Side chain swaps in a minibinder for a SWIM-type domain-containing protein

A phenylalanine on one of the target's helices is the landmark of this site, with side chains from the binder's second and third helices gathered around it. Nearby lie small nonpolar residues, aspartates and loops with accessible backbone. The target is a SWIM-type domain-containing protein from Euteleostomi, and the binder is a 69-residue minibinder.

Target sequence: MASFLPAVAEQLLKDVQKTYSEKSQIPDDLLIALRFVFGSCTLQALDLVDQRSVTCVSSSSGRKVFQVLGGSGRLYTCYTSCHYCPCPAFSFSVLRRNESLVCKHILAAYLCQVMGLCQQEQVSDQHMTLILSGRAQPDP

Starting binder: GGPDEDEAELERLIEELERNGFDEEVMIKAFQVFIKLLRKKPPKELAKLRKKLYKVYEAYVFAYRAANQ

A model of the two together, with the target as the first chain:
Amino acid sequence: MASFLPAVAEQLLKDVQKTYSEKSQIPDDLLIALRFVFGSCTLQALDLVDQRSVTCVSSSSGRKVFQVLGGSGRLYTCYTSCHYCPCPAFSFSVLRRNESLVCKHILAAYLCQVMGLCQQEQVSDQHMTLILSGRAQPDP
Amino acid sequence: GGPDEDEAELERLIEELERNGFDEEVMIKAFQVFIKLLRKKPPKELAKLRKKLYKVYEAYVFAYRAANQ
Repeated sequence: MASFLPAVAEQLLKDVQKTYSEKSQIPDDLLIALRFVFGSCTLQALDLVDQRSVTCVSSSSGRKVFQVLGGSGRLYTCYTSCHYCPCPAFSFSVLRRNESLVCKHILAAYLCQVMGLCQQEQVSDQHMTLILSGRAQPDP
Repeated sequence: GGPDEDEAELERLIEELERNGFDEEVMIKAFQVFIKLLRKKPPKELAKLRKKLYKVYEAYVFAYRAANQ
């Protein structure tokens, strides 16, 4: 099955998941590896996770998205399921310039998922449809 | 193996990636050996190998994106 991330990046995230589940921290070797693989946005992404700025929004149909509160206060809905973030850095650096695998928001979503640090929010399937269409307002 | 064996293995895997380019299995092995070395040695002692590995990693990512675009 083709992945939205290269296999090296996926394996690194699995290693973080295992180590974090055992030690509740990311050791220096994995921090260096994360910066090597994902680049300079790594520390900013970890800050977002630590600040609890990432919410996993789920519905009963099993759909989920990640809402990430950026430093400007703007909320970005990130899709790990299809590797997408609507932020300008993703559009410019990931899609147009092909210079980065991730922006800080989608990396924060991947990291919070494997570290188990996402805020959790359940919404109705109807509300999820509005979120996916871009018409929902952020919930409190 | 010890540090010298792991460094030699990483050099061999890097050379294989330089010849063949995109190879996910070899890239994963190279990266696993690199992480193993980071656990044993200060990162400064690995600077030359890290730079070599990064060059093949950039080529691997480029090929990955071309195959999946």

All structures and binding effects here are computed rather than measured, and they may be mistaken. Each step makes one or more swaps in the parent, meaning the best binder so far.

Step 1 is E18K/R65K. Binder E18, in helix 1, has no steady target contact, while R65, in helix 3, touches target N98 and L101 and hydrogen-bonds to N98 and the S100 backbone. Is this variant worth pursuing for binding? No, it is predicted to bind far worse, and it finds no reliable position on the target. Lysine keeps the charge at 65 but may miss the hydrogen bonds of arginine's branched tip, though the charge reversal at 18 could also contribute.

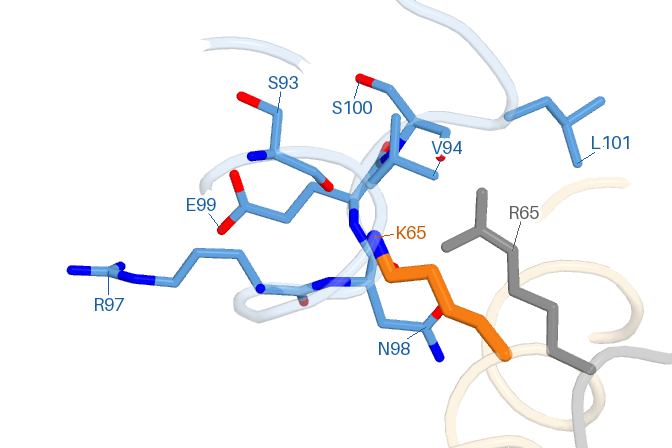
R65K overlaid on the parent's pose near target N98, S100 and L101, with the old side chain gray, the new one orange and target residues blue. Throughout, dashed lines are the polar contacts of just the one model drawn; the text follows the consensus of the predictions, so the two can differ.

Step 2 is R39L/Y57K. Binder R39, in helix 2, forms a salt bridge with target D29. Y57, in helix 3, lies against target F36 and V37 and hydrogen-bonds to the V37 backbone. Does the pair improve binding? No, predicted binding is much worse, with no dependable model of the complex. Losing the salt bridge and putting a charge on a nonpolar patch are both plausible causes.

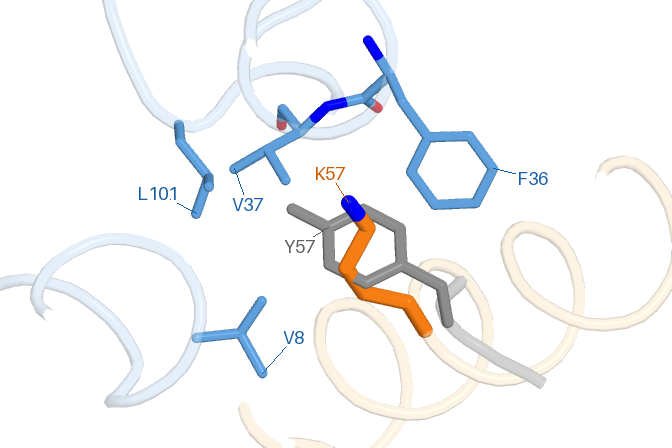
Y57K overlaid on the parent's pose, with target V8, F36, V37 and L101.

Step 3 is L38A/R65A/N68V. Binder L38 rests on target I32, R65 holds the target's N98 loop, and N68 only grazes target S3. Do these swaps affect how the binder binds? They seem to: modelled binding weakens sharply, and the binder's placement becomes uncertain. The alanines are probably too short to maintain the old contacts, but no single swap can be blamed.

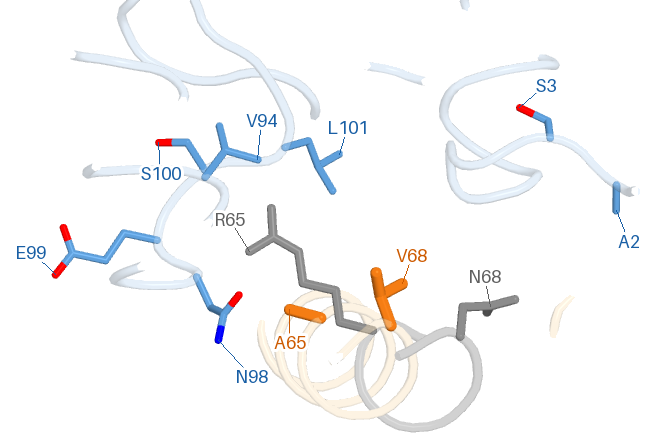
R65A and N68V near target S3, N98, S100 and L101.

Step 4 is R50A/L53K, changing helix 3 residues that both press against target F36. Does this make a better or a worse binder? A far worse one, by prediction, with no convincing bound arrangement. Shortening one side chain and charging the other probably spoils the nonpolar surroundings of the target's ring.

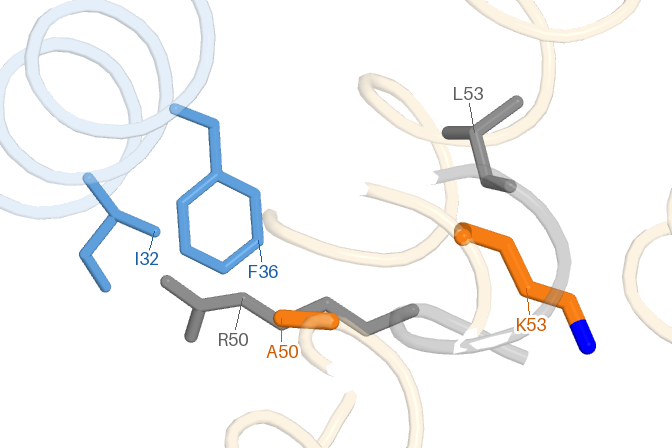
R50A and L53K beside target I32 and F36.

Step 5 is E24D. This helix 2 glutamate touches target A7 and hydrogen-bonds to its backbone. If the variant were built, would it beat the parent? Most likely, yes, and by a large predicted margin, so E24D is carried forward. D24 still touches A7 but lacks the hydrogen bond, while binder I28 gains contact with target Q11, and binder I35 with target L30. The shorter side chain may let helix 2 settle more closely.

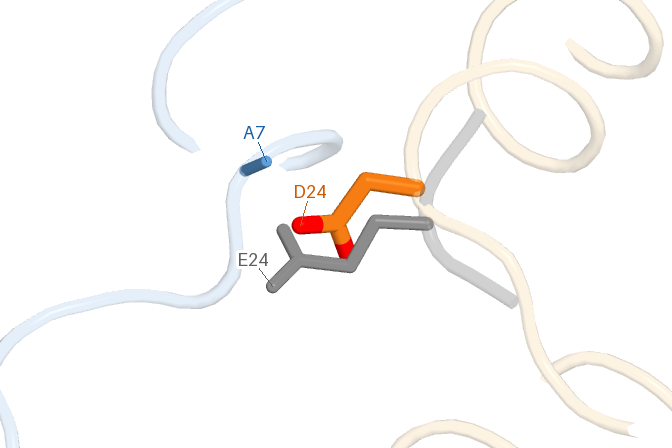
E24D beside target A7.

Step 6 is M27W/L38H, both in helix 2. Binder M27 meets target V8, and L38 lies against target D29 and I32. Does the pair confer improved recognition? No, computed recognition worsens greatly, and no clear docking emerges. Tryptophan may be too bulky beside V8, or histidine too polar to replace leucine against I32.

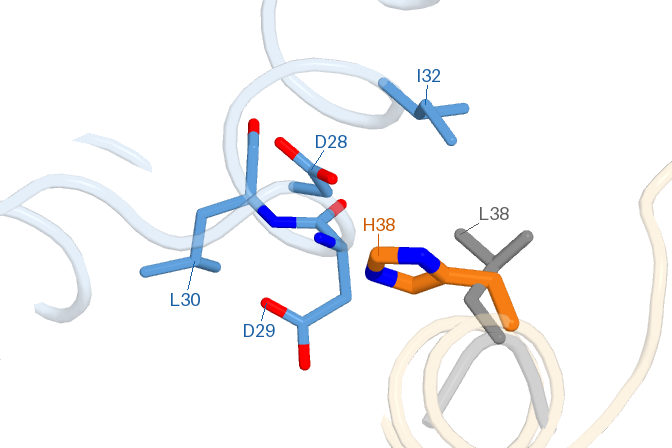
L38H overlaid on the parent's pose near target D29 and I32.

Step 7 is R65H. In the current parent's model, the arginine simply leans on target N98. Is this variant worth pursuing? No, it is expected to bind worse. H65 still touches N98 and binder V61 gains contact with target L101, but binder Y57 loses target V8. Histidine is shorter and mostly uncharged, so arginine's reach or charge may matter, although the contacts do not settle this.

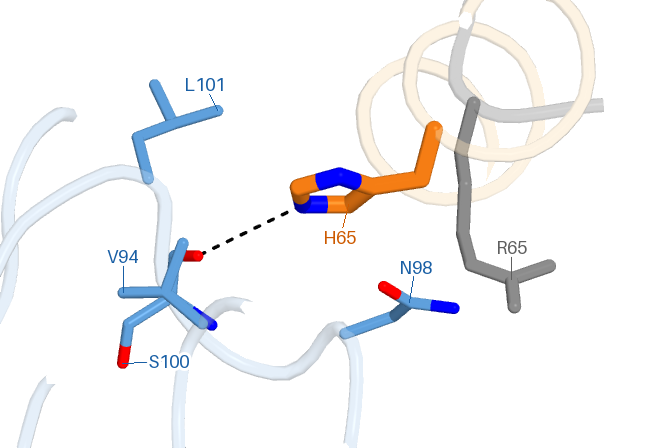
R65H with target V94, N98, S100 and L101.

Step 8 is L53Y, replacing a leucine that sits against target F36. Does it improve binding? No, it makes predicted binding far worse, and the binder cannot be placed with confidence. An aromatic ring might seem a natural partner for phenylalanine, but this space probably cannot take tyrosine's bulk or its hydroxyl.

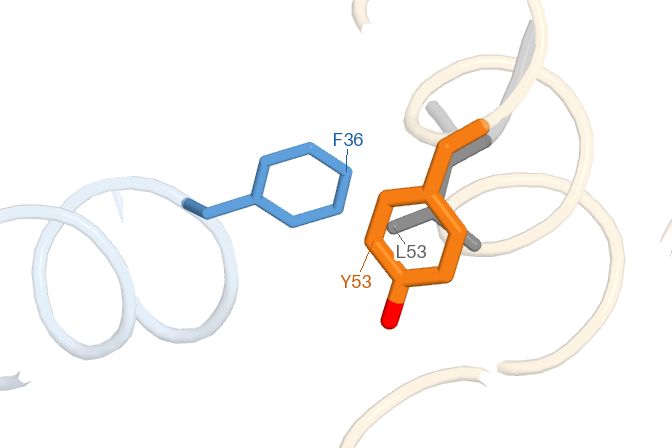
L53Y overlaid on the parent's pose beside target F36.

Step 9 is F22P/F62A. Binder F22 is in the loop before helix 2 and F62 is in helix 3, and neither steadily touches the target. Does the pair affect binding? It seems to: predicted binding improves, and both swaps join the parent. The new residues make no steady contact either, but binder Y60 gains a hydrogen bond to the target's V8 backbone. The benefit is presumably indirect, perhaps through a stiffer loop or altered helix packing, and cannot be assigned to either swap.

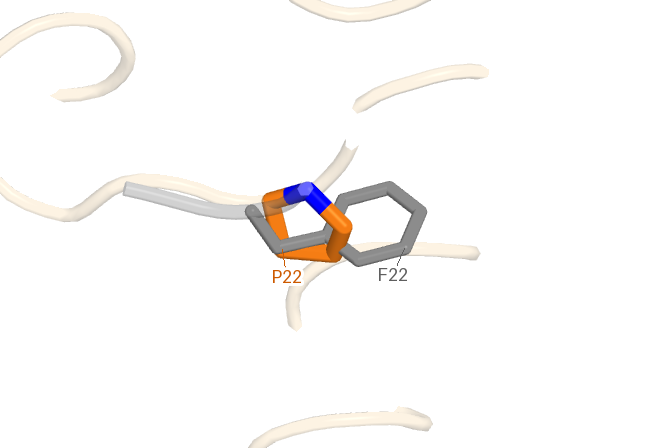
F22P, with no target residue close enough to draw.

Step 10 is D24Y/I28L. Binder D24 touches target A7, and I28 fits against target A7, V8 and Q11. Is the result a better or a worse binder? Much worse in the prediction, which offers no trustworthy complex. A large ring at 24 may crowd A7, consistent with the earlier preference for aspartate over glutamate, though leucine's different branching could also hurt.

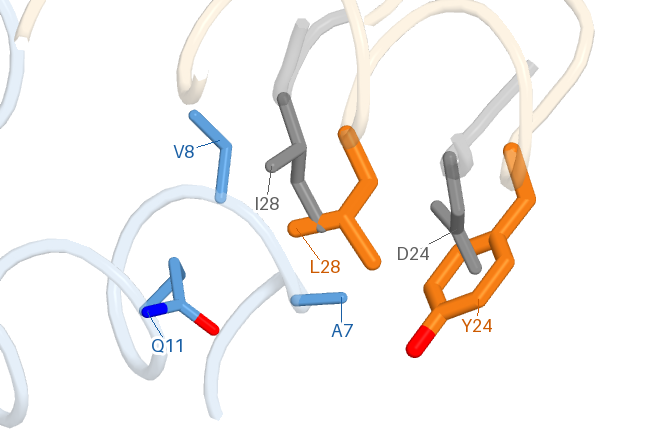
D24Y and I28L with target A7, V8 and Q11.

Step 11 is I35W/R65T. Binder I35, in helix 2, contacts target D29, L30 and A33, and in this parent R65 hydrogen-bonds to the backbone of target N98 and S100. Would this variant outperform the parent? Probably not; it is predicted to fall far short, without a settled binding position. Tryptophan may overfill the gap between the helices, and threonine probably cannot reach the loop.

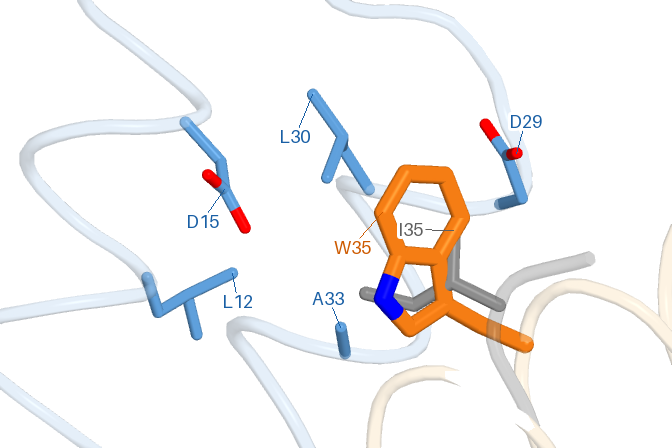
I35W with target L12, D15, D29, L30 and A33.

Step 12 is F31E/Y57R/R65E. Binder F31 and Y57 both cover target V8, F36 and V37, while R65 bonds to the target's N98 loop. Do these swaps improve recognition? No, modelled recognition is far poorer, and the bound arrangement is unresolved. Burying charges in the nonpolar centre is a likely cause, possibly compounded by the charge reversal at 65.

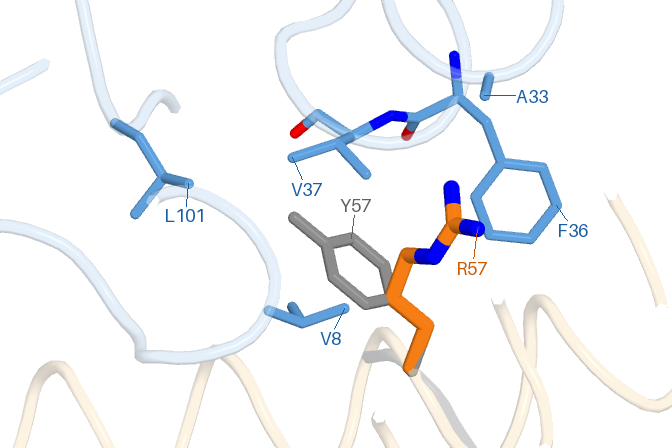
Y57R overlaid on the parent's pose near target V8, F36 and V37.

Step 13 is G1S, at the binder's N-terminus, which has no lasting contact with the target. Is it worth pursuing? Not for binding, which is predicted to be about the same, so the parent stays. Serine makes no steady contact either, which probably explains the result.

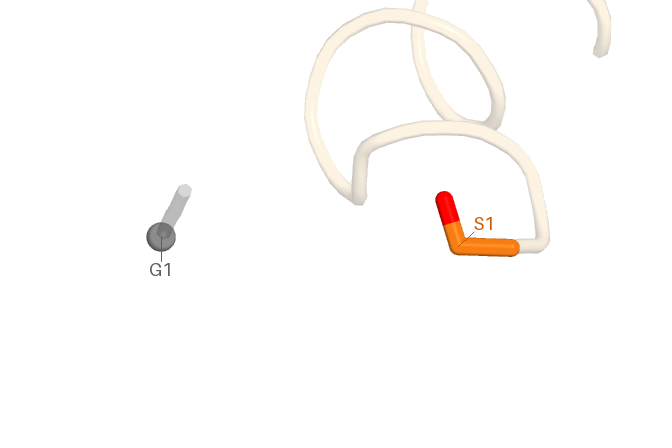
G1S, with the parent overlaid on the variant's pose and no target residue near enough to draw.

Step 14 is D4E, at a helix 1 position outside the interface. Does it improve binding? No, it is roughly neutral in the prediction, and the parent is unchanged. E4 also stays off the target. Binder Y64 loses its hydrogen bond to the target's S3 backbone, apparently at little cost.

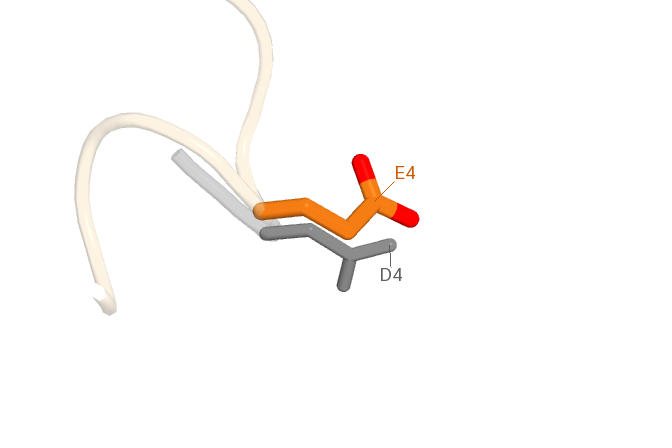
D4E, with no target residue within drawing range.

Step 15 is P43L/Y54F, both in helix 3. Binder P43 just brushes target I32, and Y54 rests against target F36. Does the pair affect binding? It doesn't appear to in the model, and neither swap is kept. L43 and F54 make the same contacts as their predecessors, suggesting that the ring at 54 serves well enough without its hydroxyl.

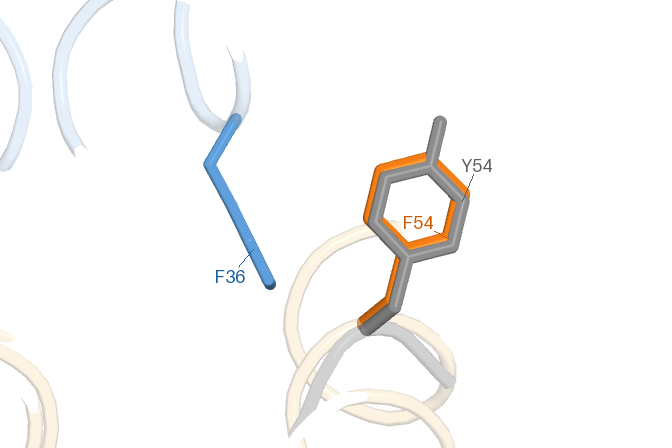
Y54F beside target F36.

Step 16 is D4E/F31L/I35R. Binder D4 is off the interface, F31 touches target V8, F36 and V37, and I35 touches target D29, L30 and A33. Do these swaps make a better or a worse binder? A better one, as predicted, and all three are carried forward. L31 meets target V8, L12, A33 and F36, while R35 keeps the A33 contact and forms salt bridges with target D15 and D29. Binder F34 loses touch with target F36. E4 makes no steady contact and is neutral alone, so the gain probably comes from leucine's fit, arginine's charge pairing, or both.

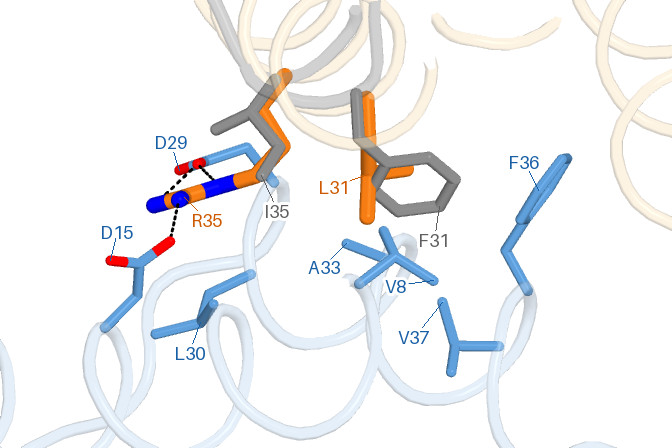
F31L and I35R with target V8, D15, D29, A33 and F36.

Step 17 is L53P, at the helix 3 leucine that contacts target F36. If built, would it beat the parent? Probably not; its computed binding falls far short, with no credible placement on the target. Proline lacks the backbone NH that a helix uses for hydrogen bonding, so it probably distorts helix 3 as well as removing leucine's contact.

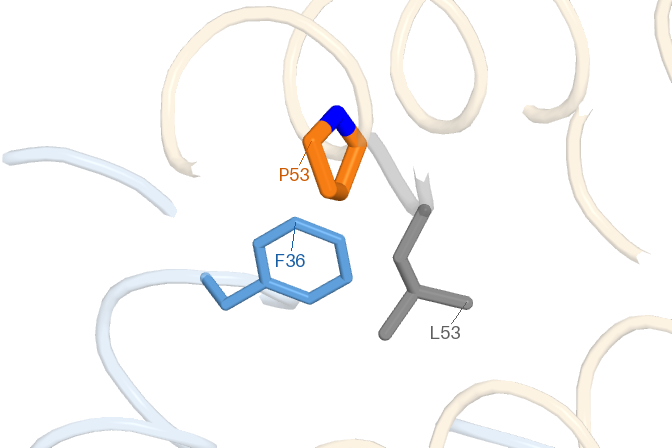
L53P beside target F36.

The best design overall is the step 16 variant, which carries D4E/F22P/E24D/F31L/I35R/F62A and is predicted to bind far better than the start, with a confidently modelled interface.

Final binder: GGPEEDEAELERLIEELERNGPDDEVMIKALQVFRKLLRKKPPKELAKLRKKLYKVYEAYVAAYRAANQ

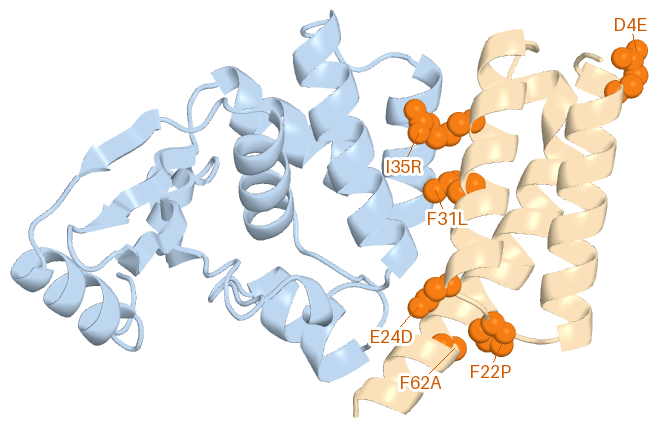
The whole final complex, with the target pale blue, the binder pale orange and side chains that differ from the start as orange spheres.

The predictions favor a binder that covers target V8, A33, F36 and V37 with well-fitted nonpolar side chains. Binder M27, I28 and L31 supply these from helix 2, and L53, Y54 and Y57 from helix 3, while L38 covers target I32. Position 53 favors leucine over tyrosine or proline, whereas 54 appears to accept tyrosine or phenylalanine. Beside target A7, position 24 does best with the short aspartate.

Around that centre, the models favor arginines at binder 35 and 39 facing the target's aspartates, and arginine at 65 reaching the target's N98 loop. Binder Y60 and Y64 hydrogen-bond to the backbone near the target's N-terminus, though no swap tests them. The predictions argue against charges in the nonpolar centre, bulky rings at 24, 27 or 35, proline within helix 3 at position 53, and replacing R65, with the caution that much of this evidence comes from swaps made together.